Scientist: How does this 77-residue minibinder sit on its target, a bacterial GNAT family acetyltransferase?

Target: MEETLRIRRADSRDTNTIAGFNASMAQETENKALDKDATLKGAAYLFENPGYGFYLIAECNGETAGSLMVTYEWSDWRNKFYWWVQSVYIKPEFRRQGIFRAMYENLTAQAKEAGNVCGLRLYVEKENKRAQATYAELGMTPSHYLMYETDF

Starting design: SLLEEVKNLVKSIKNLIKNGGDEIVIPLKGFTPAEVIIAAEFQADIRKNNGELSEKYKKKFEELEKEEKELEEEEKQ

Colleague: Every structure and binding effect here is computed, not measured. Binder Ile24, Ile26 and Leu28 form backbone hydrogen bonds with target Ile7, Leu5 and Glu3, pairing strand with strand. The binder's Phe31 loop and second helix cover target Gly98 through Glu113, a mostly helical stretch. Substitutions are always in the binder, and each mutant is built from and compared with the reference, the best design so far.

Scientist: Claim: isoleucine 26 to glutamine with alanine 44 to threonine makes a better binder. Agree or disagree?

Colleague: Disagree; it is predicted to bind far worse. Binder Ile26 rests against target Leu5, and Ala44, in the second helix, against target Glu113. The mutant has no reliable pose, but polar glutamine may be a poor neighbour for leucine.

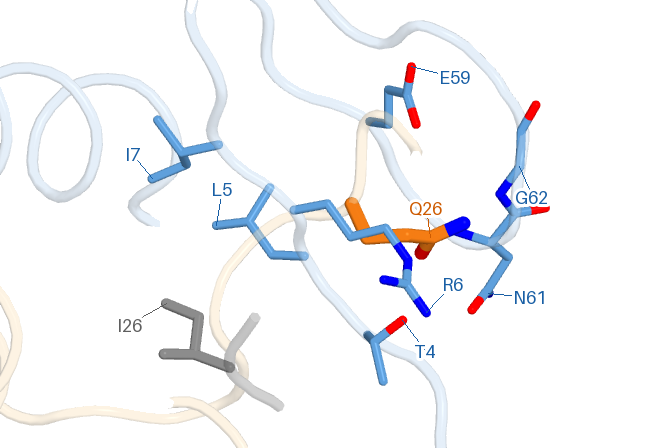
Isoleucine 26 to glutamine, overlaid on the reference pose, with the old side chain gray, the new orange, and target residues including Leu5 and Ile7 blue. In every panel, a dashed line is a polar contact in that particular model; a bond that most other predictions lack is treated as absent in the text.

Scientist: I might order isoleucine 24 to phenylalanine, isoleucine 26 to glutamine, leucine 28 to arginine and alanine 44 to leucine together. Better or worse?

Colleague: Worse; predicted binding drops sharply, leaving the placement uncertain. The binder's loop residue Leu28 normally nestles against target Cys60 and Ile99. A charge there could be costly, though Gln26 is again a suspect.

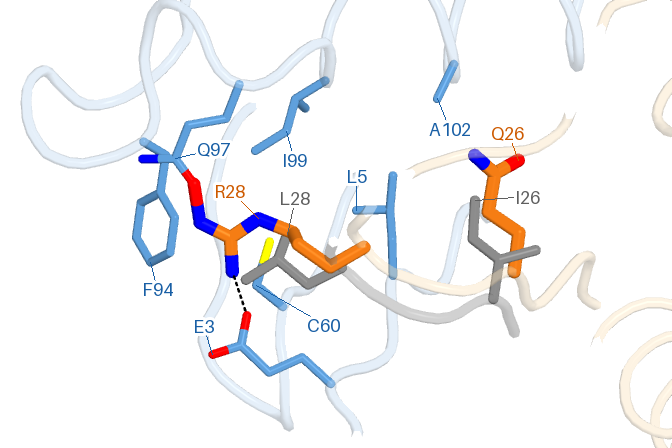
Leucine 28 to arginine and isoleucine 26 to glutamine, near target Leu5, Cys60 and Ile99.

Scientist: Tell me if isoleucine 26 to glutamine with proline 27 to asparagine compromises binding.

Colleague: Yes, severely, in the prediction, and no dependable pose emerges. Binder Pro27 only grazes target Glu3 through Leu5, but its ring may shape the strand. Glutamine 26 keeps accompanying losses, although never alone.

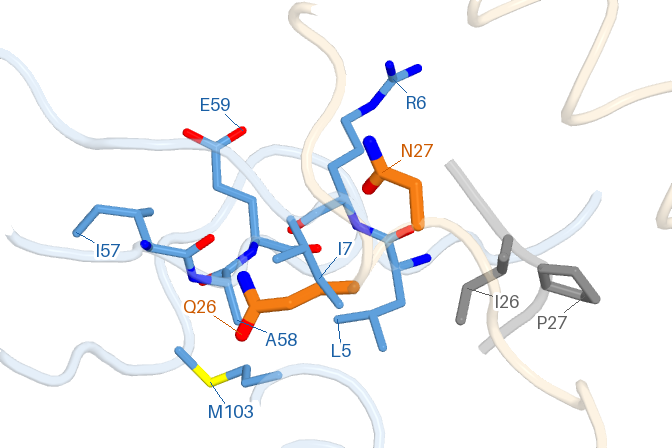
Isoleucine 26 to glutamine and proline 27 to asparagine, overlaid on the reference pose near target Leu5, Arg6 and Ile7.

Scientist: Serine 12 to isoleucine with phenylalanine 31 to aspartate beats the reference. Agreed?

Colleague: No, it is expected to bind worse, and its position is unclear. Binder Ser12, in the first helix, has no lasting target contact, whereas Phe31 lies against target Leu5, Gly98 and Ala102. Aspartate probably suits that nonpolar patch poorly.

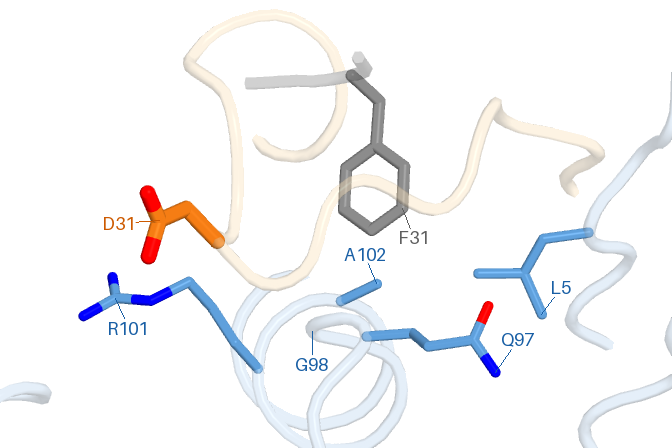
Phenylalanine 31 to aspartate, overlaid on the reference pose near target Leu5, Gly98 and Ala102.

Scientist: Would leucine 28 to lysine, phenylalanine 31 to aspartate, valine 36 to alanine and lysine 58 to arginine bind better or worse?

Colleague: Far worse, as modelled, with no trustworthy pose. Two hydrophobic loop residues become charged, plausibly the main cost, and binder Val36, which meets target Ala102 and Glu105, shrinks. Binder Lys58, in the third helix, has no consistent contact to lose.

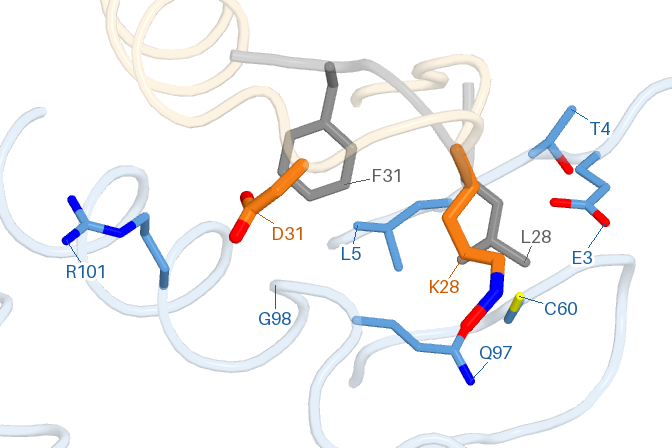
Leucine 28 to lysine and phenylalanine 31 to aspartate, near target Leu5, Cys60 and Gly98.

Scientist: Does isoleucine 26 to leucine with aspartate 45 to asparagine compromise binding?

Colleague: It doesn't; it strengthens predicted binding, and both substitutions enter the reference. Binder Leu26 keeps the backbone bond to target Leu5. In the second helix, Asn45 brushes target Glu113, where aspartate makes no steady contact. Binder Lys48 gains a hydrogen bond to that glutamate's backbone and Arg47 settles against target Arg9, while Val36 leaves target Glu105. Removing a negative charge near a glutamate may help, but neither substitution is isolated.

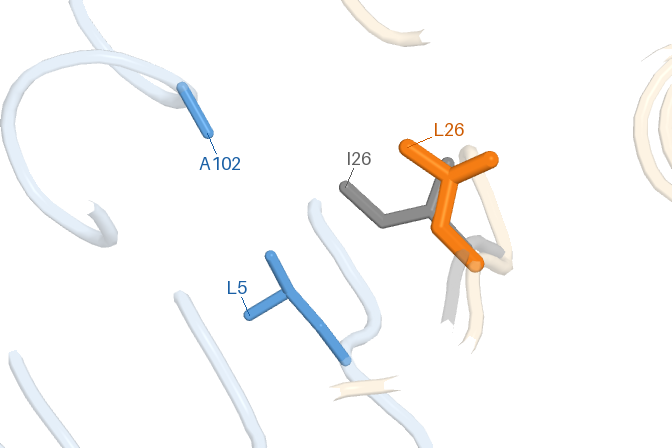
Isoleucine 26 to leucine, near target Leu5 and Ala102.

Scientist: Claim: isoleucine 24 to valine with lysine 29 to glycine improves on that reference.

Colleague: Disagree; computed binding is weaker. Valine keeps the backbone bond to target Ile7, but the binder's loop loses Lys29's light touch on target Glu3 and Phe31's contact with target Gly98. Glycine might loosen that loop.

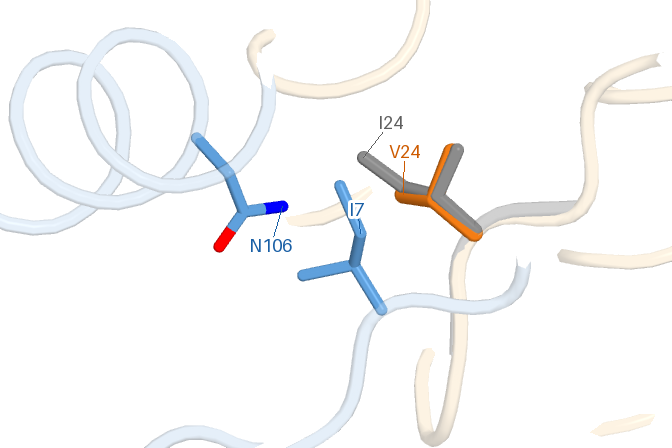
Isoleucine 24 to valine, near target Ile7 and Asn106.

Scientist: Suppose I order lysine 14 to arginine, leucine 28 to lysine, proline 33 to serine and isoleucine 37 to serine. Better or worse?

Colleague: Worse; modelled binding drops. Binder Lys28 gains a salt bridge with target Glu3 and a hydrogen bond to target Gln97, but loses leucine's contact with target Ile99. In the second helix, Ser33 hydrogen-bonds to target Glu105, while Ser37 gives up packing against it. Binder position 14 stays off the interface. The new polar contacts apparently don't repay the lost packing.

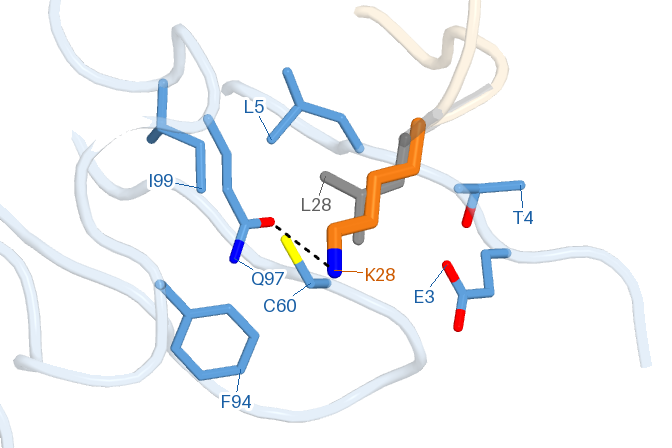
Leucine 28 to lysine, near target Glu3, Gln97 and Ile99.

Scientist: Tell me if proline 27 to tyrosine with alanine 44 to arginine hurts binding.

Colleague: Yes, the predicted loss is large, with no settled pose. Binder Ala44 touches target Glu113, so arginine could in principle form a salt bridge. It may lack room, or the strand may need its proline.

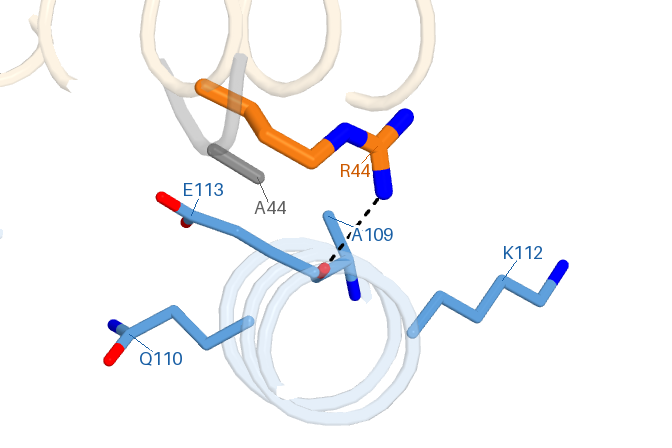
Alanine 44 to arginine, near target Gln110 and Glu113.

Scientist: Leucine 26 to valine with proline 27 to tryptophan binds better. Agree or disagree?

Colleague: Disagree; it is predicted to be much weaker and can't be placed reliably. Both sit in the strand paired with target Leu5. Valine may reach too little of that leucine, and tryptophan removes proline's backbone constraint.

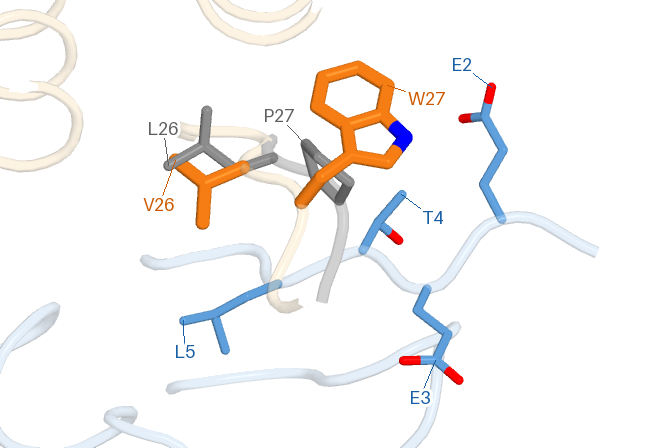
Leucine 26 to valine and proline 27 to tryptophan, near target Glu3, Thr4 and Leu5.

Scientist: Is binding better or worse with glutamate 23 to valine, proline 27 to tyrosine, glutamine 43 to tyrosine and alanine 44 to tyrosine?

Colleague: Far worse, by prediction, with no convincing pose. This removes the side chains behind binder Glu23's salt bridge to target Arg6 and Gln43's hydrogen bond to target Asn106. Adjacent tyrosines could also crowd the target helix.

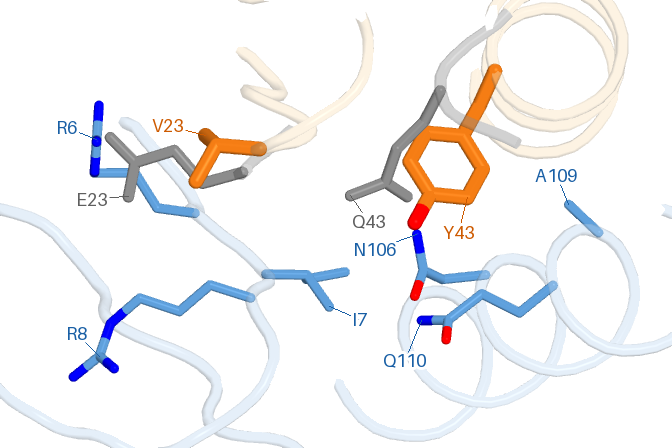
Glutamate 23 to valine and glutamine 43 to tyrosine, near target Arg6, Arg8 and Asn106.

Scientist: Does leucine 28 to lysine with glutamate 41 to aspartate compromise binding?

Colleague: Yes, computed binding falls steeply, and the pose is uncertain. Losing leucine against target Ile99 is again suspect. Binder Glu41, in the second helix, only skims target Ala109, so the contacts don't explain why this fares worse than the previous Lys28 mutant.

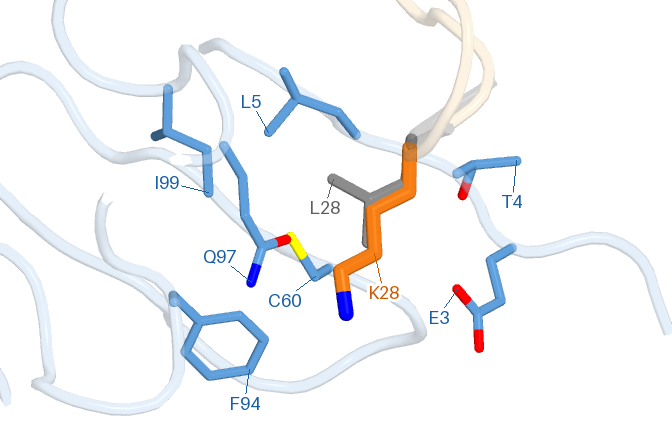
Leucine 28 to lysine, near target Cys60, Phe94 and Ile99.

Scientist: Claim: lysine 29 to alanine with isoleucine 37 to valine beats the reference.

Colleague: Disagree; it is expected to bind worse. Alanine loses the glancing contact with target Glu3, while valine still meets target Glu105. Such small contact changes leave the cause unclear.

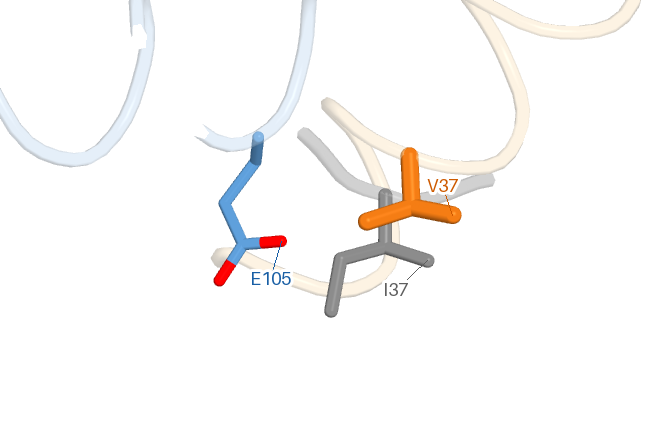
Isoleucine 37 to valine, near target Glu105.

Scientist: I'm considering alanine 40 to arginine with glutamine 43 to isoleucine. Better or worse?

Colleague: Much worse in the prediction, without a credible pose. Both original residues face target Asn106 from the second helix, alanine packing and glutamine hydrogen-bonding. Arginine may be too bulky, and isoleucine's side chain cannot make that bond.

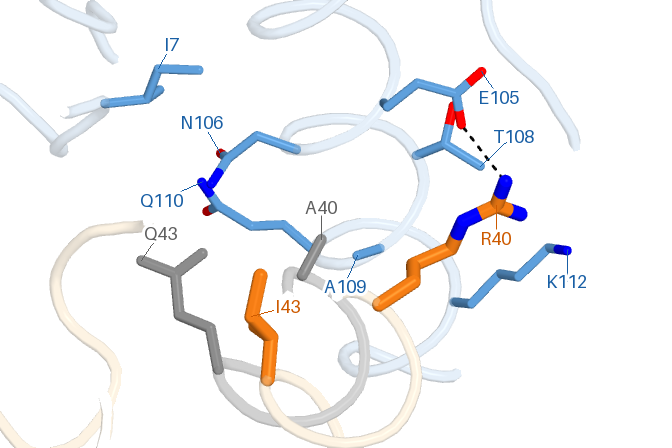
Alanine 40 to arginine and glutamine 43 to isoleucine, near target Asn106, Ala109 and Gln110.

Scientist: Tell me if binding suffers with aspartate 22 to glutamate, isoleucine 24 to histidine, phenylalanine 31 to valine and arginine 47 to glutamine.

Colleague: Yes, modelled binding suffers greatly, and the new contacts are uncertain. In the reference, loop residue Asp22 brushes target Ile7 through Arg9, Ile24 pairs with target Ile7, and Arg47 leans on target Arg9. Valine may underfill phenylalanine's place against target Leu5 and Ala102, but any of the four could contribute.

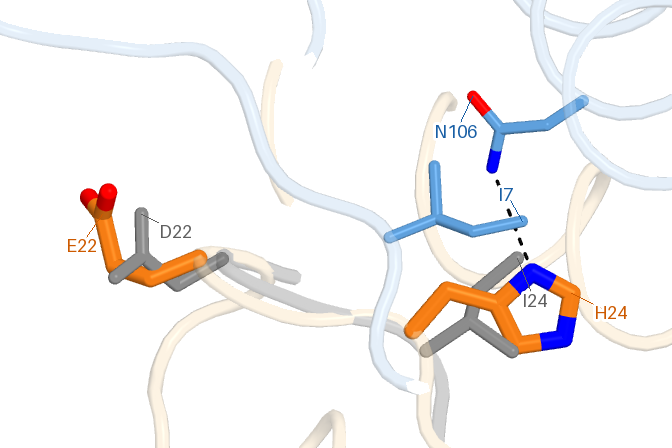
Isoleucine 24 to histidine and aspartate 22 to glutamate, with target Ile7 and Asn106.

Scientist: Isoleucine 24 to leucine, proline 33 to alanine, isoleucine 37 to tyrosine and glutamate 41 to alanine make a better binder. Agreed?

Colleague: Agreed, it is predicted to bind better, and all four carry forward. Binder Leu24 keeps the backbone bond to target Ile7. Tyr37 lies against target Thr108 and Ala109 instead of Glu105, which binder Ala33 and Val36 now cover. Binder Asn45 and Tyr57 gain hydrogen bonds to target Glu113, perhaps helped by removing the negative charge at binder position 41. Binder Phe31 loses target Gly98 here too, so that contact seems dispensable.

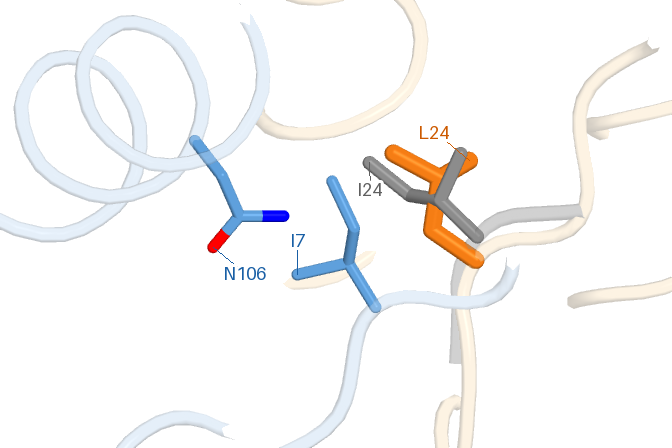
Isoleucine 24 to leucine, near target Ile7 and Asn106.

Scientist: If I order proline 27 to arginine with glutamine 43 to valine, is binding better or worse?

Colleague: Worse; predicted binding drops heavily. Arginine, like proline, hardly engages the target. Valine loses the hydrogen bond to target Asn106 and merely grazes target Gln110. Binder Ala33 and Tyr37 also lose target Glu105 and Thr108, respectively, suggesting the helix sits less snugly.

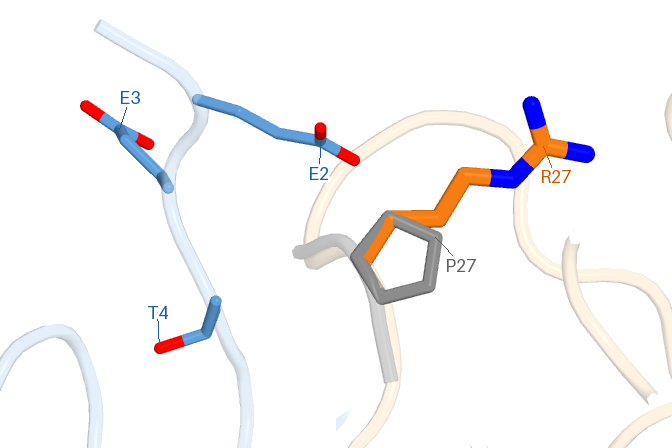
Proline 27 to arginine, near target Glu2, Glu3 and Thr4.

Scientist: Does aspartate 22 to glutamate with leucine 24 to histidine compromise binding?

Colleague: It doesn't; computed binding improves, and both are kept. Binder Glu22 remains peripheral, while His24 retains the backbone bond to target Ile7 and adds a hydrogen bond to target Asn106, a plausible source of the gain. Binder Leu26 and Leu28 gain packing against target Leu5, and Leu28 against target Gln97, as some packing against target Thr4 and Arg6 goes. The earlier loss with Glu22 and His24 may therefore reflect Val31, Gln47 or the different reference.

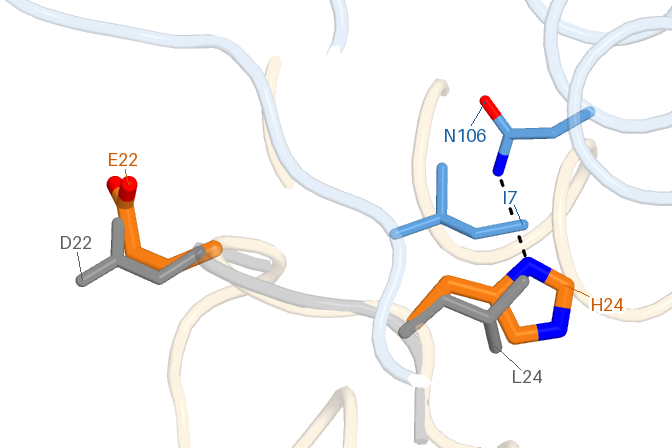
Leucine 24 to histidine and aspartate 22 to glutamate, with target Ile7 and Asn106.

Scientist: Which design is best overall?

Colleague: That one, with a confidently modelled interface and predicted binding far better than the start's. It carries Glu22, His24, Leu26, Ala33, Tyr37, Ala41 and Asn45.

Final design: SLLEEVKNLVKSIKNLIKNGGEEHVLPLKGFTAAEVYIAAAFQANIRKNNGELSEKYKKKFEELEKEEKELEEEEKQ

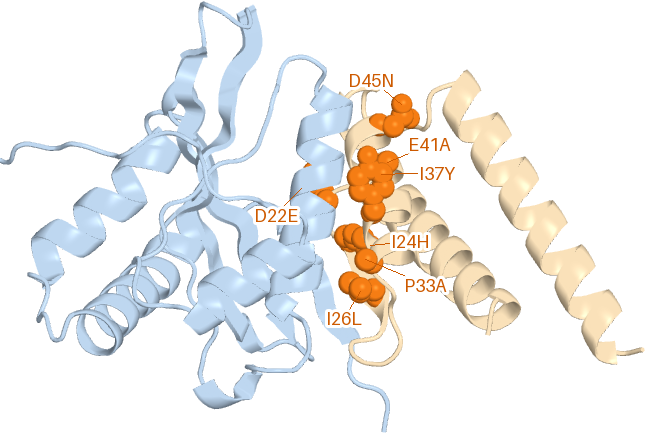
The final complex, with the target pale blue, the binder pale orange, and side chains that differ from the start as orange spheres.

Scientist: What does this target want from a binder?

Colleague: The predictions favor a strand paired with target Glu3 through Ile7, with hydrophobic Leu26, Leu28 and Phe31 covering target Leu5, Ile99 and Ala102. They favor hydrogen-bonding side chains at binder positions 24 and 43 for target Asn106, and glutamate at 23 for target Arg6. Along the binder's second helix, they favor tyrosine at 37, small residues at 33, 40 and 44, and neutral ones at 41 and 45, near target Glu113.

Because the substitutions all come in groups, each preference is an inference. On that basis, avoid glutamine at binder position 26, charges at 28 or 31, bulk at 40 or 44, and replacing Pro27, Lys29 or Gln43.